# Redesigning a minibinder against a bacterial DUF427 protein

The target is a bacterial DUF427 domain-containing protein.

Target sequence: MLNFPQFSSKPQPIPPQPGQESVWDYPRPAIWQPTDQLIQVICNGVTLAETHQGKRVLETSHPPTYYIPPEDVQPEYLEATAHQTRCEWKGRCRYFNVTVGDRSLPQVAWQYIDPTPPFADLLNHFAFYAGPMDACYVGGERVTPQDGQFYGGWITASVVGPFKGGPGTMGW

Starting binder sequence: ERYYIFLISKDGKVHIVDEMMVISADTATPEDVEGMKEQAQKLSDEYPGDGEFHVMTEDEAREAAQ

The two are predicted to dock like this:
Amino acid sequence: MLNFPQFSSKPQPIPPQPGQESVWDYPRPAIWQPTDQLIQVICNGVTLAETHQGKRVLETSHPPTYYIPPEDVQPEYLEATAHQTRCEWKGRCRYFNVTVGDRSLPQVAWQYIDPTPPFADLLNHFAFYAGPMDACYVGGERVTPQDGQFYGGWITASVVGPFKGGPGTMGW
Amino acid sequence: ERYYIFLISKDGKVHIVDEMMVISADTATPEDVEGMKEQAQKLSDEYPGDGEFHVMTEDEAREAAQ
């Protein structure tokens, strides 16, 4: 746990209604939870991924990021790149291009290839940026992508912000 | 001991960007550090109005905040 309170700022959280979550009640550093809601990723008319066995990662200020077991992702549409990142809390991940027919999307998915022990259950799971896709769904609801191009959270009506990702929010 | 991405905002305050991009200096490979610098560059390209994004240790960030 980082102890840098002078290095963080916070907006006024939106109070959640019954059945909603505030992303400002999520912990920092992140945790994960299983979900049995149907998760779907659609690109160029093709279902790239579909699962009831997803996991969602929760961190303060971010909408959830959804992780899909590798057996529920169609691997023929994904091509690993040389790009990798490492996080002390979650581990090492690699990035993938998605190609479906004549549609080619660079570095729009990632996969944890060496997760840390607290995140061991995310091994080989994939996550997707929603913005470049035709649509991504959670429980039948089309998600709104987290603002910006850097973070890959998925916004549903069940979560309230304000959300990190837009201009002026990077110190949250 | 750890590398973070910090934002130095236009008013000179130092912010940690998030805890998702943290690596240990003791175990980081050159590829790990270069990947983190690539992430900092992407942030700089996308958020030029927020300030400058730098890969720093905690000690370096404290010095920058003085």

All structures and binding outcomes here are computed predictions, and none has been measured experimentally.

## 1. D32A and D50N

Predicted affinity for the D32A, D50N variant goes down sharply, so the starting design remains the incumbent, the best so far. Binder D32, in the first helix, forms salt bridges with target R86 and R92, while binder D50, in a loop, hydrogen-bonds to the target backbone at G168, T169 and M170. With both charges removed, the variant has no reliable docked structure. Either loss could be responsible.

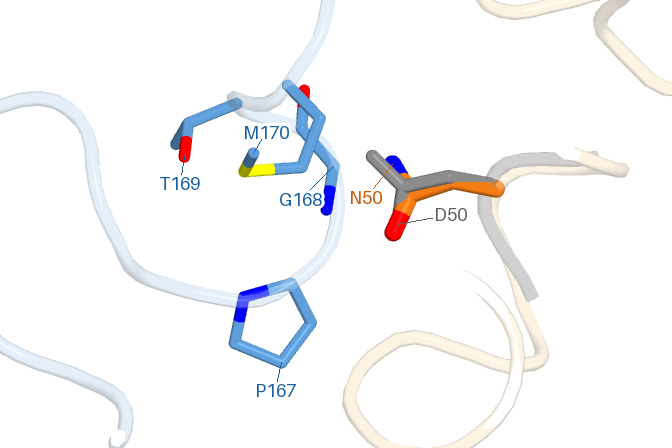
D50N, laid onto the earlier pose, with the old side chain gray, the new one orange and target P167, G168, T169 and M170 blue. Here and below, any dashes link polar atoms that lie close in one sampled model; the text goes by what most predictions agree on, which may be fewer bonds.

## 2. M20D, D26E and D50E

With loop substitutions M20D, D26E and D50E, the variant is predicted to be a better binder than the incumbent, and all three carry forward. Binder M20 lies against target E59, H62 and Y151, whereas D20 meets target P29, E59 and W89, despite sharing E59's negative charge. Binder E50 keeps only the hydrogen bond to target G168, and position 26 has no lasting contact either way. Elsewhere, binder Q39 gains hydrogen bonds to target H83 and Y95. This comparison alone cannot apportion the credit.

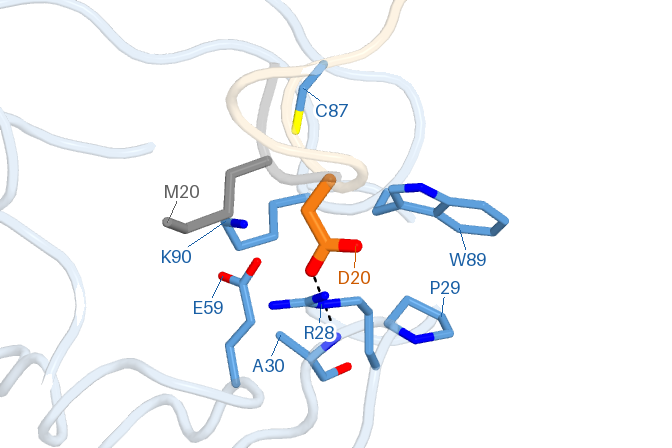
M20D among target R28, P29, E59, W89 and K90.

## 3. Q39R and K42R

Once Q39R and K42R are made in the first helix, the modelled interaction is badly undermined. Binder Q39 hydrogen-bonds to target H83 and Y95, and binder K42 to target Q107. Both arginines still touch target F150, and R39 bonds to its backbone, but the original hydrogen bonds disappear. The bulkier side chains may be unable to place their polar ends on the same partners.

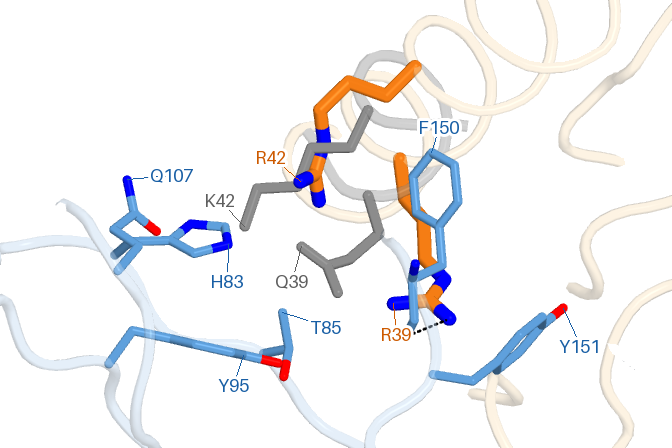
Q39R and K42R with target H83, Y95, Q107 and F150.

## 4. D20M, G35S and E50D

The D20M, G35S, E50D variant looks like a worse binder than the incumbent in the predictions. Binder D50 recovers its earlier hydrogen bonds, and S35, in the first helix, adds one to the backbone of target Q84. However, binder M20 only grazes target C87, and binder E38 and Q39 lose their bonds to target H83. The added bonds apparently fail to offset these losses.

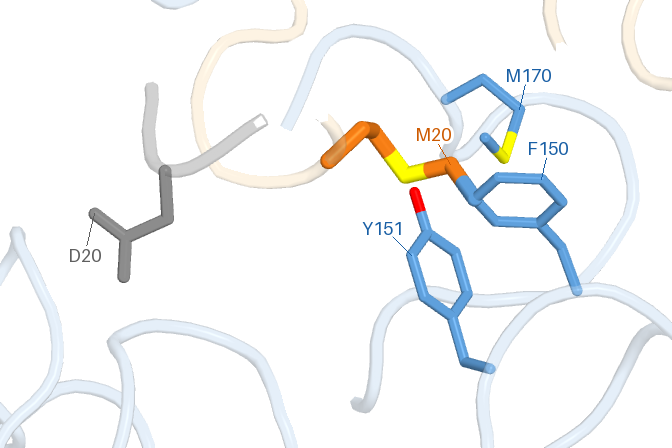
D20M, with the old binder laid onto the new pose, and target F150, Y151 and M170.

## 5. R2Y, E19S and Q39L

Predicted affinity for the R2Y, E19S, Q39L variant falls steeply. At binder position 2, tyrosine rests on target E88 but cannot reproduce arginine's salt bridge. Binder L39 keeps contact with target T85 and F150 but lacks the amide that bonds to H83 and Y95. Binder loop position 19 is marginal before and after, so the lost polar pairings are the likelier causes.

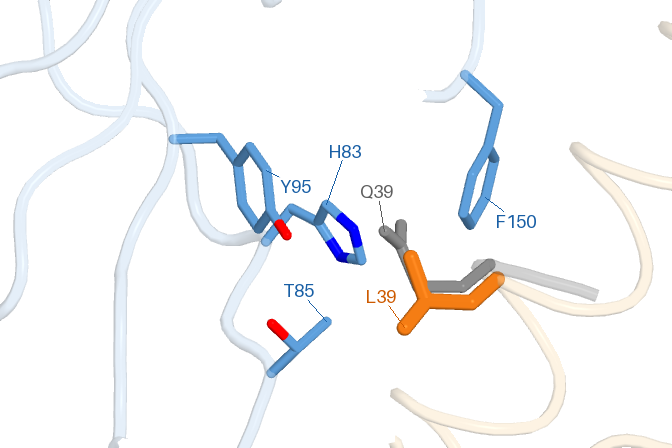
Q39L beside target H83, T85, Y95 and F150.

## 6. I23W, A61I and R62W

The variant carrying I23W, A61I and R62W is expected to bind far worse than the incumbent. Binder loop residue I23 lightly touches target R86, C87 and E88, while binder A61 and R62, in the second helix, brush the target's N-terminus. No dependable complex emerges after substitution. Crowding by the larger side chains is plausible, but remains a guess.

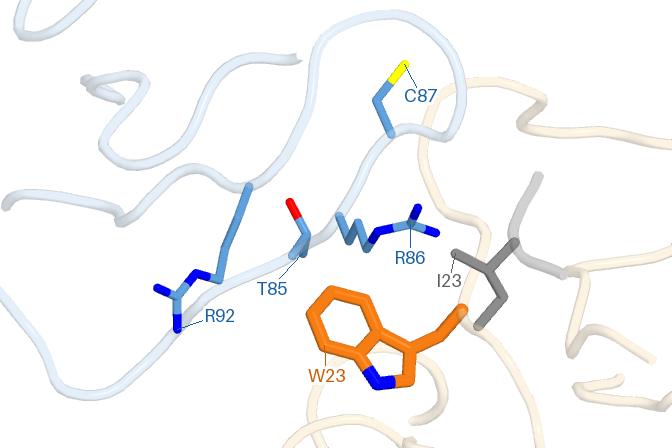
I23W near target T85, R86, C87 and R92.

## 7. M21A and V33I

With M21A and V33I in place, the computed interaction is greatly weakened. Binder loop residue M21 lies against target F150, a contact the shorter alanine does not make, and binder K42 also leaves that ring. Position 33, in the binder's first helix, has no consistent partner in either design. Uncovering the aromatic ring may be costly, although V33I could also disturb the binder's fold.

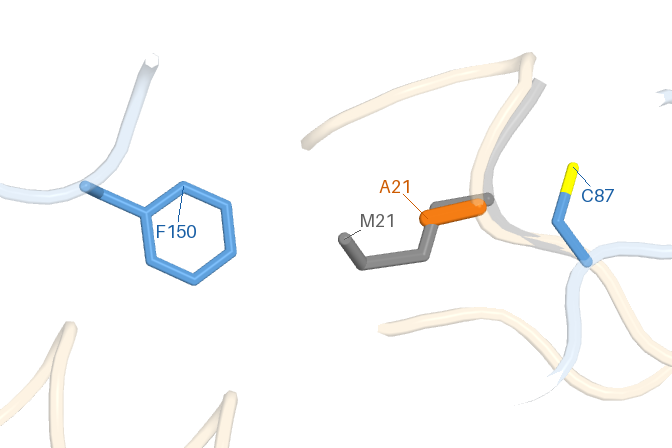
M21A with target C87 and F150.

## 8. D20A

The D20A variant looks like a worse binder than the incumbent when modelled. Binder D20 sits against target P29, E59 and W89, whereas alanine only skims this region. This single substitution suggests that aspartate contributes despite the nearby negative charge of target E59, perhaps through its shape and polarity.

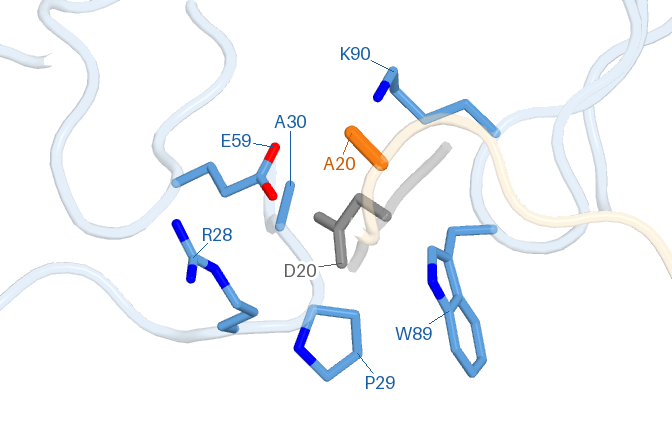
D20A among target P29, E59, W89 and K90.

## 9. E46A

Predicted affinity for the E46A variant goes up, and it becomes the incumbent. Binder E46, in the first helix, contacts target G148 and Q149 and hydrogen-bonds to the latter's backbone. Alanine scarcely reaches G148. Meanwhile, binder Y4 and I16 gain contact with target L2, and binder E38 bonds to target Q107. Glutamate's hydrogen bond may not repay the cost of restraining a flexible, charged group and removing its water.

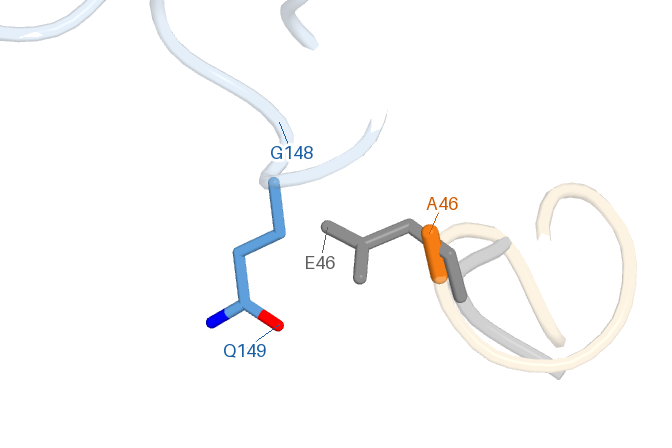
E46A beside target G148 and Q149.

## 10. K42Q

The K42Q variant is predicted to be a poorer binder than the incumbent. Glutamine still rests on target F150 but loses lysine's hydrogen bond to target Q107. Along the same helix, binder E38 and Q39 lose their bonds to target Q107 and H83, respectively. Lysine's reach or charge may help organize this polar cluster.

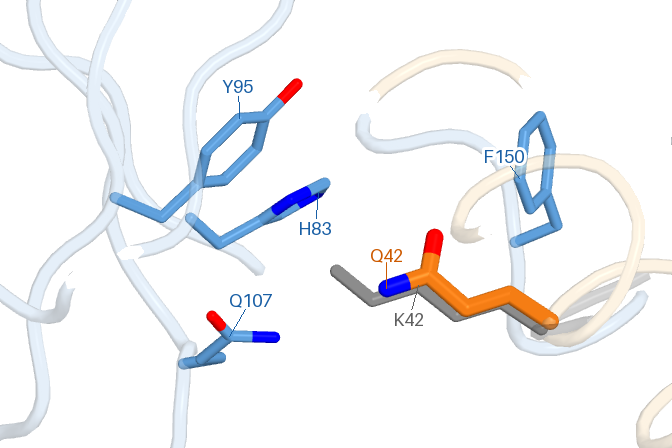
K42Q with target H83, Y95, Q107 and F150.

## 11. A28Y

Once A28Y is made, the predicted interaction is severely undermined. This binder loop position only grazes target R86 with either side chain, so its own contacts do not explain the result. The backbone hydrogen bond between binder V22 and target E88 disappears, however, suggesting that the large ring displaces the loop.

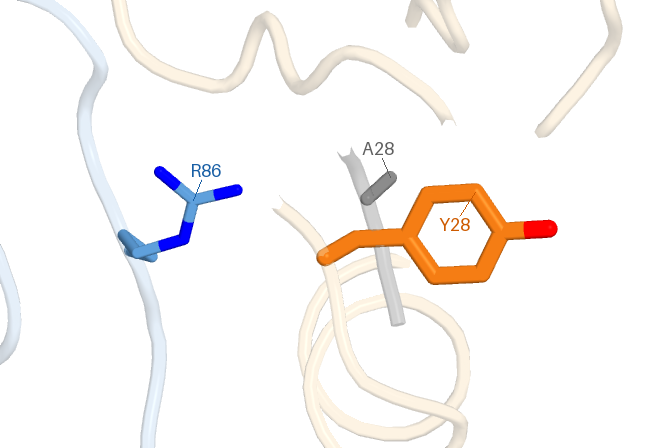
A28Y near target R86.

## 12. Q39H

In the predictions, the Q39H variant looks like a far worse binder than the incumbent. Histidine preserves contact with target T85 and F150 but loses the hydrogen bond to target H83. Binder M21 also leaves target F150, and binder E38 loses its bond to target Q107. Polarity alone seems insufficient, since a rigid ring presents its bonding atoms differently from a flexible amide.

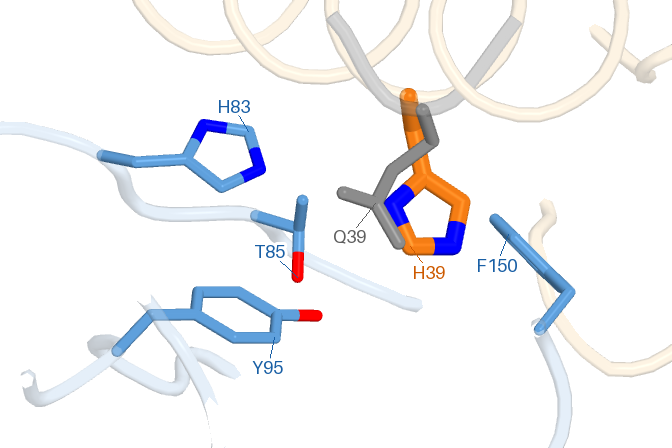
Q39H among target H83, T85, Y95 and F150.

## 13. E19R, D32E and E58I

Predicted affinity for the E19R, D32E, E58I variant drops a long way. Binder R19 loses glutamate's hydrogen bond to target Q6, while I58, in the second helix, settles against target L2. Binder E32 keeps both salt bridges to target R86 and R92, yet binder T27 loses its hydrogen bonds to R86. The longer acid might shift that arginine, but the three effects cannot be separated.

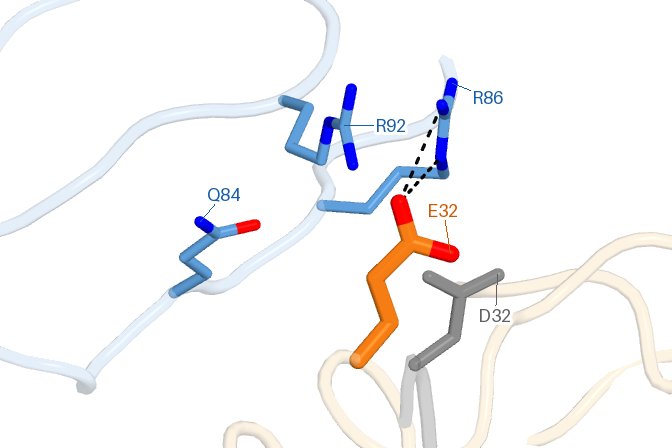
D32E with target Q84, R86 and R92.

## 14. V17P and S44K

The V17P, S44K variant is computed to be a better binder than the incumbent and replaces it. The backbone of binder V17 hydrogen-bonds to target K164, and P17 keeps that bond while adding one to target Y151. Proline restricts backbone motion and may hold this loop's carbonyl in a useful orientation. Binder position 44, in the first helix, makes no persistent target contact, though an indirect contribution remains possible.

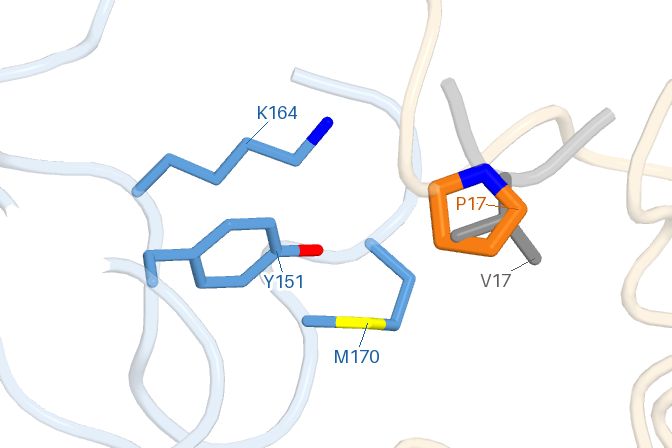
V17P beside target Y151, K164 and M170.

## 15. D20S, D32K and L43F

After D20S, D32K and L43F, the modelled interaction is drastically weakened, and no binding arrangement is credible. In the incumbent, binder D20 forms a salt bridge with target K90, binder D32 pairs with target R86 and R92, and binder L43 lies against target F150. Placing lysine beside two arginines is an obvious suspect, but removing the other acid or enlarging the leucine could also matter.

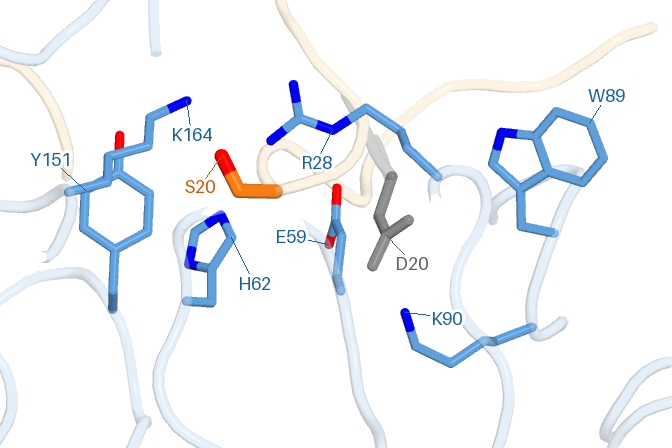
D20S, laid onto the earlier pose, with target R28, E59, W89 and K90.

## 16. Q39V

The Q39V variant looks like a weaker binder than the incumbent in the predictions. Binder Q39 touches target H83 and T85 and hydrogen-bonds to H83, while valine contacts only target F150. A short, branched hydrocarbon apparently cannot replace glutamine's reach and bonding, and valine is also less favorable in a helix.

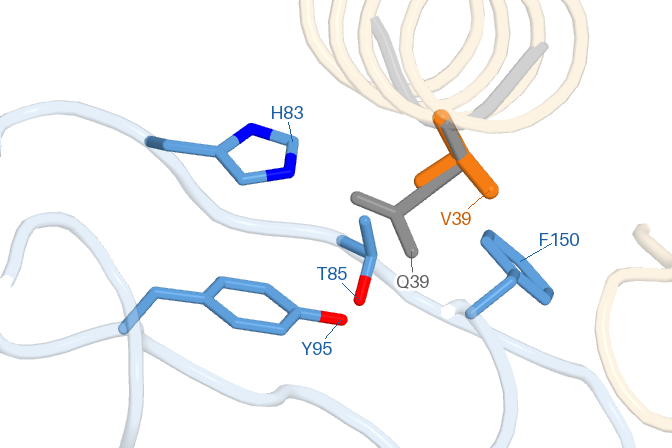
Q39V with target H83, T85, Y95 and F150.

## The resulting design and what the predictions favor

The best design is variant 14, which carries V17P, M20D, D26E, S44K, E46A and D50E. It is predicted to bind far better than the start, with a confidently modelled interface.

Final binder sequence: ERYYIFLISKDGKVHIPDEDMVISAETATPEDVEGMKEQAQKLKDAYPGEGEFHVMTEDEAREAAQ

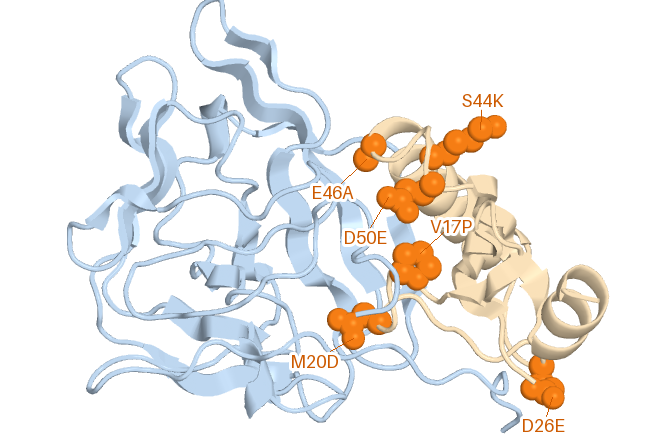
The final complex, with the target pale blue, the binder pale orange and side chains that differ from the start as orange spheres.

Along the binder's first helix, the predictions favor glutamine at 39, bonding to target H83, and lysine at 42, reaching target Q107 while joining binder L43 against target F150. At position 46 they favor small alanine over glutamate. Single substitutions support these preferences at 39, 42 and 46, as well as aspartate over alanine at loop position 20, where it ultimately pairs with target K90.

Evidence from combined substitutions is less certain. It favors binder D32 opposite target R86 and R92, binder R2 opposite target E88, and a substantial hydrophobic side chain such as methionine at binder position 21. Binder P17, bonding through its backbone to target Y151 and K164, and binder E50, bonding to target G168, each belong to an improved variant without having been tested alone.

The predictions disfavor replacing binder Q39, removing or reversing the paired charges, and adding aromatic bulk at binder position 28, or possibly 23, near the backbone bond between binder V22 and target E88. Overall, they favor well-placed polar groups and an uncrowded binding loop over larger or greasier side chains.